# Substitutions in a minibinder against a Vibrio DUF4262 protein

The target is a DUF4262 domain-containing protein from Vibrio, or possibly one domain of it.

Target sequence: MMTPLDKLKRNVEAMNFHRHNIQTIGISIISVGELGFSYTLGASQSGLPDLIATNVSQAAALHIFNTIFQSWLKEGYRDGRITDLFESPESGRDVAIYIKPIEYNDHLIDNYVTQAYNFYRMLPEFVSPKHGIRYVQVFAPDNQGKTQFEAGFNMQYHQMLVEEPIGNLQ

Starting binder sequence: GYVTVLIQASPNEPGPNGEALIIVSKPYRDLLTPEVKAELREIAKEAARRGKSVLVIIDEDNRIVDIIS

In silico complex, binder last:
Amino acid sequence: MMTPLDKLKRNVEAMNFHRHNIQTIGISIISVGELGFSYTLGASQSGLPDLIATNVSQAAALHIFNTIFQSWLKEGYRDGRITDLFESPESGRDVAIYIKPIEYNDHLIDNYVTQAYNFYRMLPEFVSPKHGIRYVQVFAPDNQGKTQFEAGFNMQYHQMLVEEPIGNLQ
Amino acid sequence: GYVTVLIQASPNEPGPNGEALIIVSKPYRDLLTPEVKAELREIAKEAARRGKSVLVIIDEDNRIVDIIS
Repeated sequence: MMTPLDKLKRNVEAMNFHRHNIQTIGISIISVGELGFSYTLGASQSGLPDLIATNVSQAAALHIFNTIFQSWLKEGYRDGRITDLFESPESGRDVAIYIKPIEYNDHLIDNYVTQAYNFYRMLPEFVSPKHGIRYVQVFAPDNQGKTQFEAGFNMQYHQMLVEEPIGNLQ
Repeated sequence: GYVTVLIQASPNEPGPNGEALIIVSKPYRDLLTPEVKAELREIAKEAARRGKSVLVIIDEDNRIVDIIS
């Protein structure tokens, strides 16, 4: 049983962890293992959107998010089909990802990015005055290097769209 | 420095038919030897069987020094 003081200490520790990561690499990454999604917080301080991905492992999310974010810092924001960040070392072929801007709304906050919302509320100095808080959804490639928006995509790699209602039937 | 390799496995239907994709960030792709690529291929087969992506950390001598799930 956690006391109110124990809960406060945990919250402060989590906030300090996130602040450190944001100051060090520009984002902090949260993975929700039981629901199978990961998202970032802190990108707003750099004037960039935060990222979310469903149906990817924590390890995949960590690498893909950091790679995208570092590319944005160096070369500027971009979205859509991105083919110049990854390749297959065996074939030498480009491997695509897809970056889809999404609406930052109550559905996203309530069902996915709750901890980021709370962080930004508690530390508004991390919110870009010009751009606010924004999110993009990231789509990883299948085993052919295709994204799910391309013909021939392997549906074993399908990622659920965060914009769909929770509990929506297939 | 170190090279990070993502081995992307199918999250929905793991099994022998779902071969994992080996993905390298382009700035480091030319650093991998044929020998380490062969090791990565074996790791990719295991990742596909488990349905779990992994990060593989490779040092400047082309040795695998960590595998992160």

Nothing here is measured: every structure and every effect on binding is a prediction.

1. The first mutant is L6->R, in the binder's first strand, where leucine rests against target A60, H63 and I64. When it is introduced into the starting design, predicted binding is weakened. No reliable complex emerges, but the likely problem is a long, charged side chain on a largely nonpolar helix face. The starting design remains the running best.

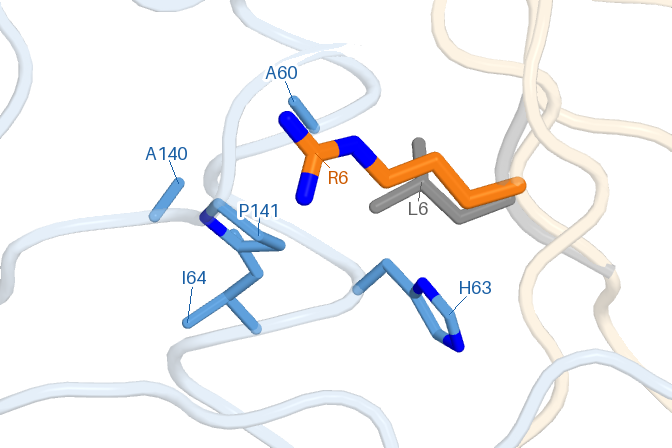
Binder L6->R near target A60, H63 and I64, with the old side chain gray, the new one orange and target residues blue. The close-ups each come from a single predicted structure, whose polar contacts are dashed; the text counts only contacts that most of the models share.

2. Next come A9->K, I22->F and L55->T. Binder A9 grazes target Y157, I22 in the second strand meets target P89, and L55 in the third touches target A59 and H63. Together, these substitutions are predicted to weaken binding. The pose is uncertain, so added charge, aromatic bulk and lost nonpolar surface all remain possible causes.

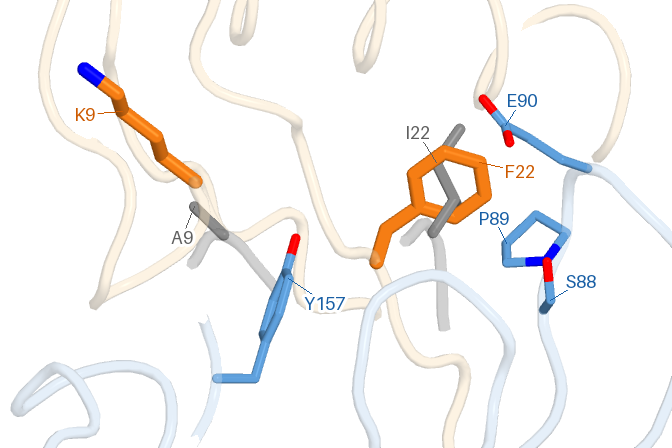
Binder I22->F and A9->K with target S88, P89, E90 and Y157.

3. I22->L alone changes the branching of the side chain against target P89. The predicted verdict on binding: steady, and the running best is unchanged. Leucine touches target P89 and E90, with small contact shifts elsewhere, suggesting that either aliphatic shape fits here.

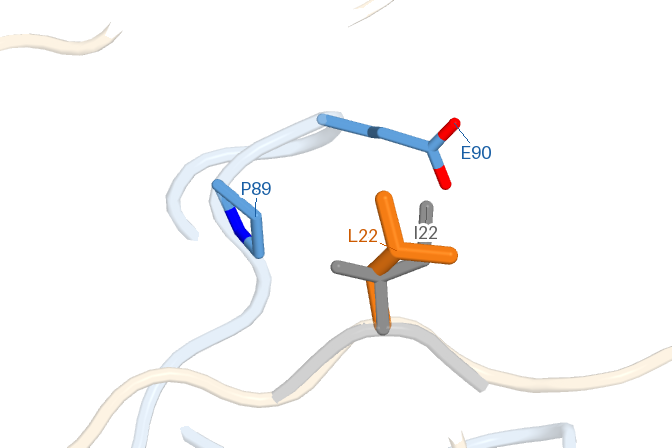
Binder I22->L beside target P89 and E90.

4. This mutant combines L21->Q, I23->W and K37->Q. In the binder's second strand, L21 contacts target V95, P141 and N143, and I23 contacts target F86, V95 and P141. From the binder's helix, K37 hydrogen-bonds to the target's P89 backbone. When all three are introduced, modelled binding is weakened. There is no dependable pose, though this hydrophobic patch may suit neither a polar glutamine nor a large tryptophan.

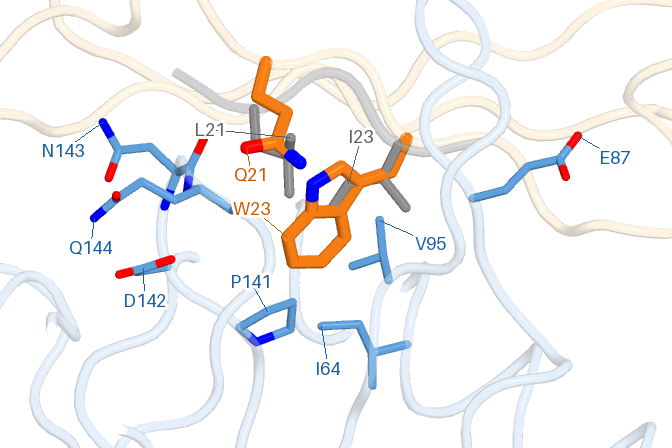
Binder I23->W and L21->Q near target V95, P141 and N143.

5. I23->K and V24->K alter neighboring binder residues. I23 lies on the target's F86 patch, while V24 pairs its backbone with target E87 and touches P89. The two lysines are predicted to weaken binding greatly. The binder cannot be placed with confidence; burying charge against nonpolar side chains is a plausible cause.

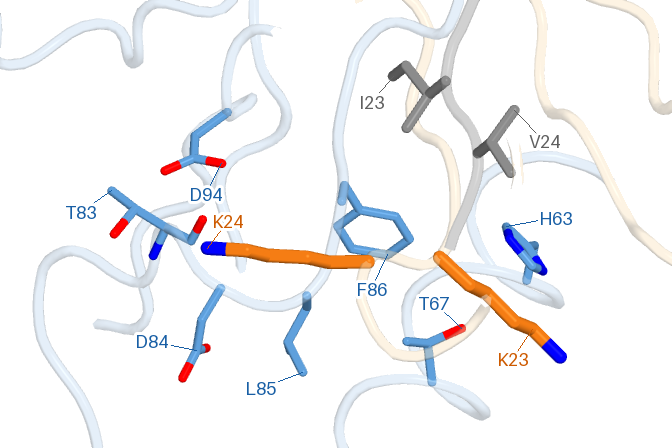
Binder V24->K and I23->K, overlaid on the earlier pose, with target H63, T67, L85 and F86.

6. Here the substitutions are I23->V, R41->A and L55->M. Binder I23 and L55 cover the target's F86 patch and helix respectively, and R41 makes a salt bridge with target E90. The computed verdict: worsened. No trustworthy pose results. A smaller side chain at 23 and the loss of the charge pair could both cost something, but no substitution is isolated.

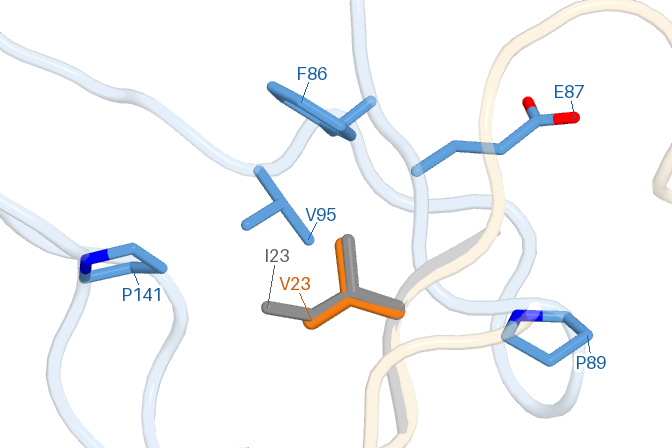
Binder I23->V among target F86, V95 and P141.

7. L21->A, I22->V and L32->I change the binder's contact with target V95, P141 and N143, along with two residues touching target P89. With these in the running best, binding is expected to weaken. The bound arrangement is unclear, but shortening positions 21 and 22 probably removes useful packing surface.

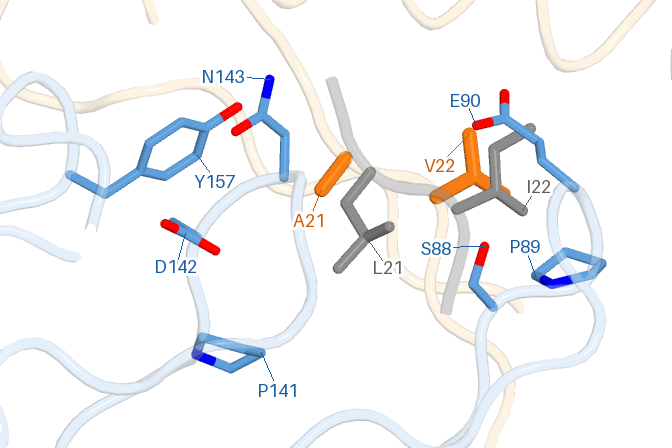
Binder L21->A and I22->V with target P89, P141 and N143.

8. The next mutant carries Q8->L, S25->I and Y28->D. Binder Q8, in the first strand, touches target Y157. In a binder loop, S25 only brushes target H63, L85 and F86, and Y28 has no consistent partner. This set is predicted to strengthen binding greatly and becomes the running best. L8 now meets target P141 and I25 lies against target F86, while D28 stays out of contact. Replacing polar groups beside nonpolar target rings probably helps, although the individual contributions cannot be separated.

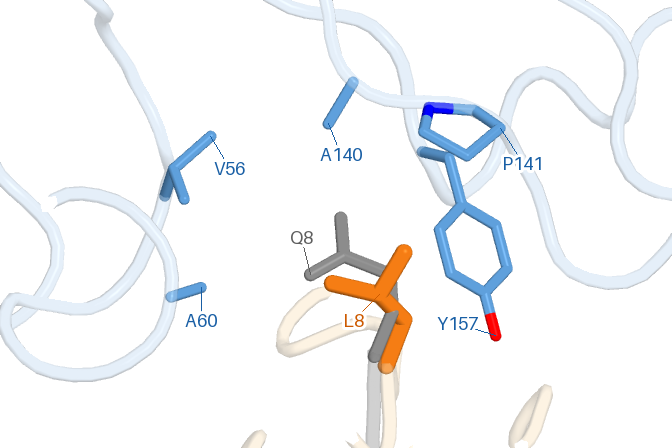
Binder Q8->L near target A60, A140, P141 and Y157.

9. E60->S changes a binder loop residue with no stable target contact. The predicted verdict: greatly improved, and this becomes the running best. Serine makes no stable contact either. Elsewhere, binder S10 gains a backbone hydrogen bond to target Y157, V24 packs against target E87 and I25 reaches target H63, while R41 loses its packing against target E90. The effect seems indirect, and local contacts do not explain it.

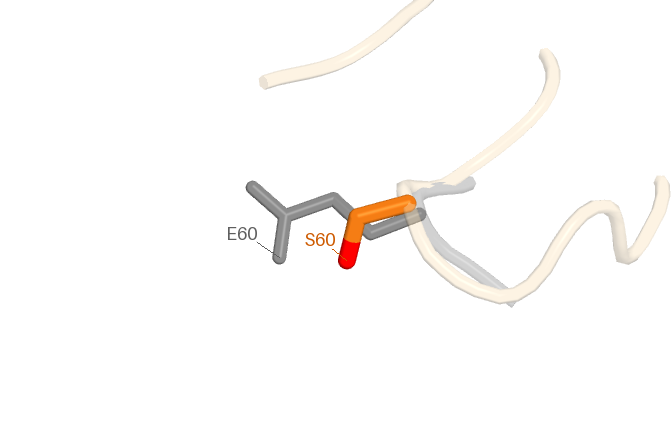
Binder E60->S, with no target residue close enough to draw.

10. T4->I and V24->A come together. Binder T4 touches target H63 from the first strand, and V24 sits against target E87 and P89. When the pair is introduced, predicted binding is much weaker. I4 still meets H63, and A24 keeps the backbone bond and P89 contact but no longer packs against E87. Binder K26 also loses packing with target L85. A looser fit along this target loop may be responsible, though I4 could contribute.

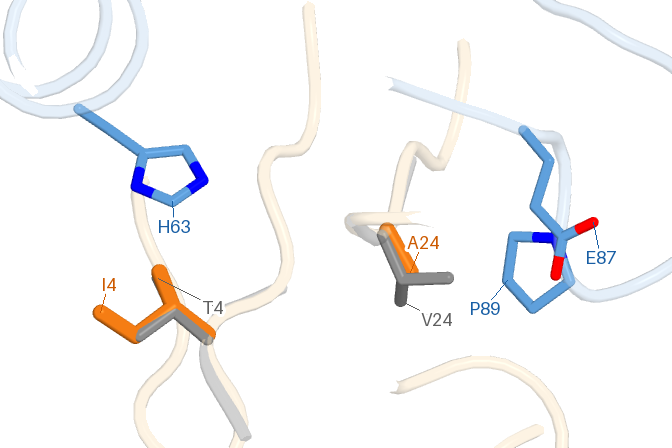
Binder V24->A and T4->I with target H63, E87 and P89.

11. P27->R replaces a binder loop proline that just skims target E87. This substitution weakens binding in the model. The arginine lands near target K74, and binder V24 packing and an R29 backbone bond, both with target E87, disappear. Charge repulsion and the loss of proline's rigidity are both reasonable explanations.

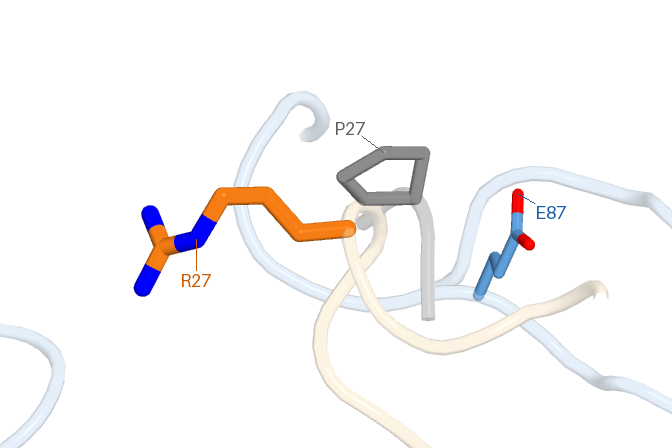
Binder P27->R beside target E87.

12. L55->F puts an aromatic ring where leucine contacts target A59 and H63. The computed verdict: much worse. F55 keeps only H63, and binder T4 loses its own contact with that histidine. The ring probably fits poorly against the helix and disturbs its neighbor.

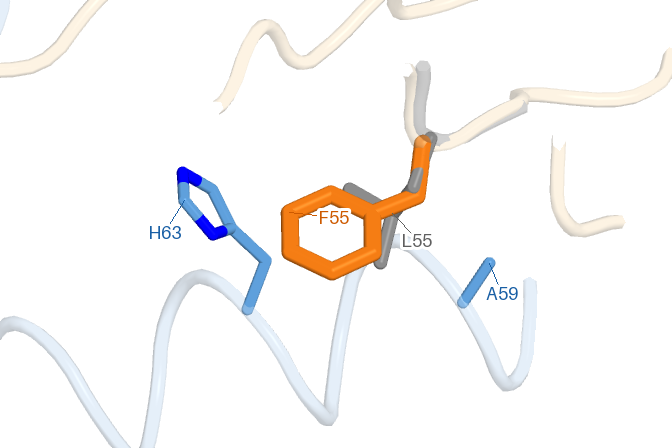
Binder L55->F against target A59 and H63.

13. K37->S shortens a binder helix residue that, in the running best, only grazes target P89. When it is introduced, predicted binding falls sharply. S37 has no lasting contact, binder V24 loses packing with target E87, and binder K26 with target L85 and D94. Lysine may help seat the target loop, but its own faint contact does not explain so large an effect.

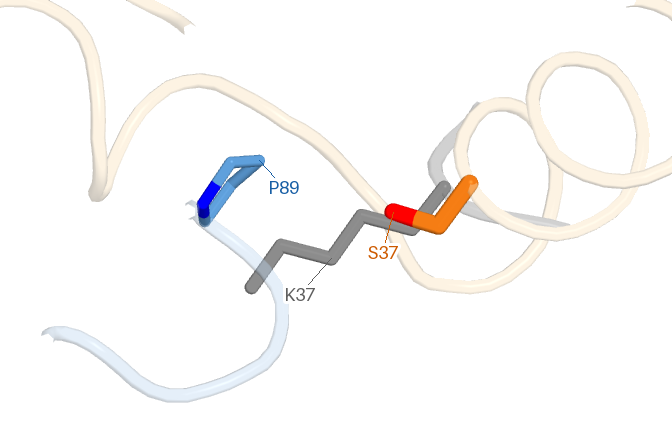
Binder K37->S near target P89.

14. This mutant has L6->V, I23->L and R29->S. Binder L6 covers target A60, H63 and I64; I23 touches target F86 and V95; and loop residue R29 spans target E87, P89 and G92. The combination is predicted to weaken binding greatly. V6 no longer reaches I64, L23 keeps the same partners, and S29 hydrogen-bonds to E87 but gives up P89 and G92. Lost reach at 6 and 29 is a likely, though unisolated, cause.

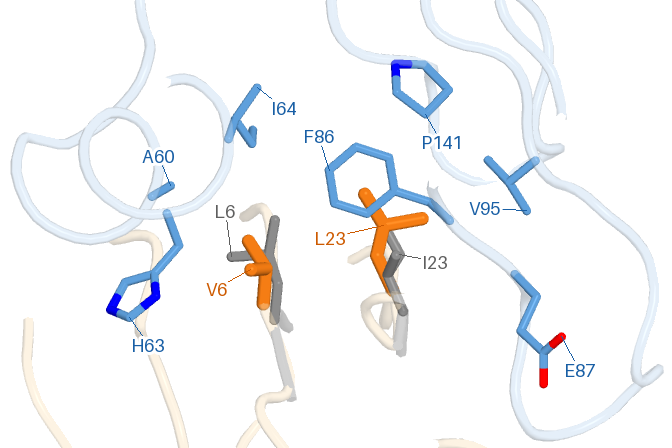
Binder I23->L and L6->V with target A60, H63, I64, F86 and V95.

15. E19->S and I23->M alter a binder loop residue whose backbone bonds to target Y157 and the strand residue against target F86 and V95. The predicted verdict: improved, giving a new running best. S19 keeps the backbone bond, adds another hydrogen bond to Y157 and touches target N143. M23 retains its partners and extends to target P141. Serine's small hydroxyl and methionine's flexible length may each fit better, so either could account for the gain.

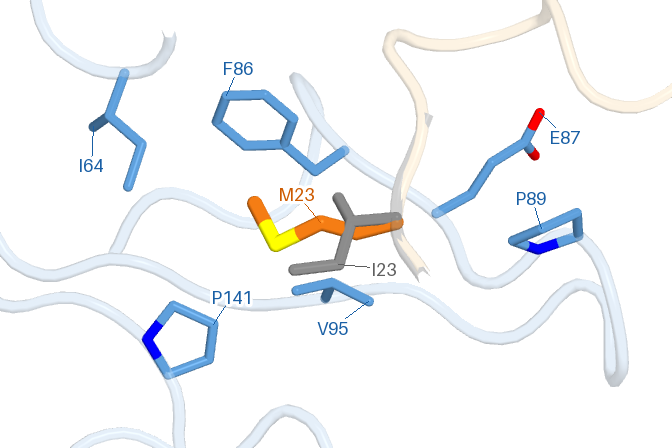
Binder I23->M among target F86, V95 and P141.

16. I22->K and R41->E change the binder's contact with target P89 and its salt bridge to target E90. With both in the running best, expected binding is far weaker. No convincing pose is found. Glutamate would presumably repel E90, and lysine may be a poor partner for the proline ring.

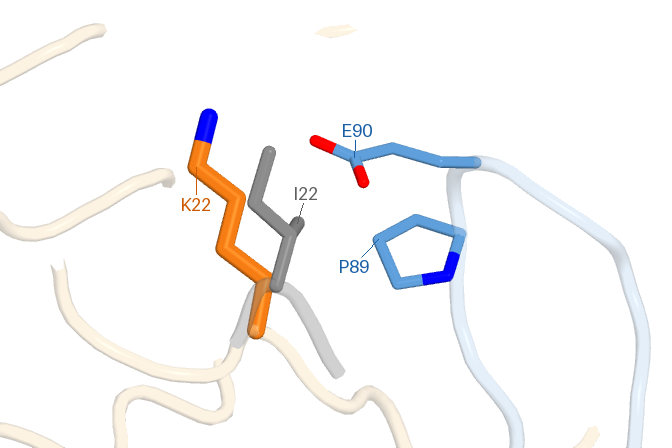
Binder I22->K near target P89 and E90.

17. A9->P, P11->A and I25->R all lie in binder loops. A9 brushes target Y157, P11 has no regular contact, and I25 rests on target H63, T67 and F86. These substitutions are predicted to weaken binding greatly. A11 gains a backbone bond to target Q156 and packing with Y157, but binder S10 loses its bond to Q156. P9 and R25 keep their predecessors' neighbors. Charge beside F86 or a distorted loop may outweigh the new contacts.

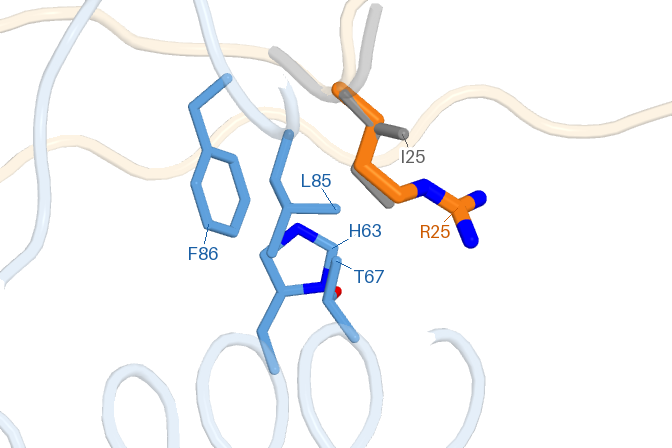
Binder I25->R with target H63, T67, L85 and F86.

The best design overall is mutant 15, which carries Q8->L, E19->S, I23->M, S25->I, Y28->D and E60->S. Its complex is modelled with confidence, and it is predicted to bind far better than the start.

Final binder sequence: GYVTVLILASPNEPGPNGSALIMVIKPDRDLLTPEVKAELREIAKEAARRGKSVLVIIDSDNRIVDIIS

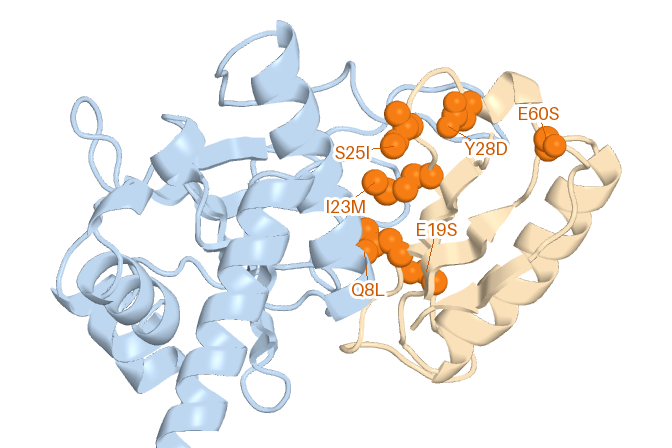
The final complex, with the target pale blue, the binder pale orange and side chains that differ from the start as orange spheres.

For this target, the predictions favor nonpolar, nonaromatic side chains across the center of the interface. Binder L6 and L55 fit the target helix around H63, while L8, L21, M23 and I25 cover target F86, V95 and P141. Binder position 22 accepts isoleucine or leucine against target P89.

Around that center, they favor backbone pairing from binder V24 and K26 to target E87 and L85, with proline kept at 27. Long basic side chains suit binder positions 26, 29, 37 and 41, with K26 and R41 forming salt bridges to target D94 and E90. Serines at binder 10 and 19 supply hydrogen bonds to target Q156 and Y157, and serine is preferred to glutamate at binder 60, outside the interface.

The predictions argue against charge in the hydrophobic center, aromatic bulk at binder 55, like charges near target K74 or E90, and trimming the residues that line the target's E87 to G92 loop. Many of these preferences come from combined substitutions, so the evidence is clearest at binder positions 6, 22, 27, 37, 55 and 60, each of which is also changed alone.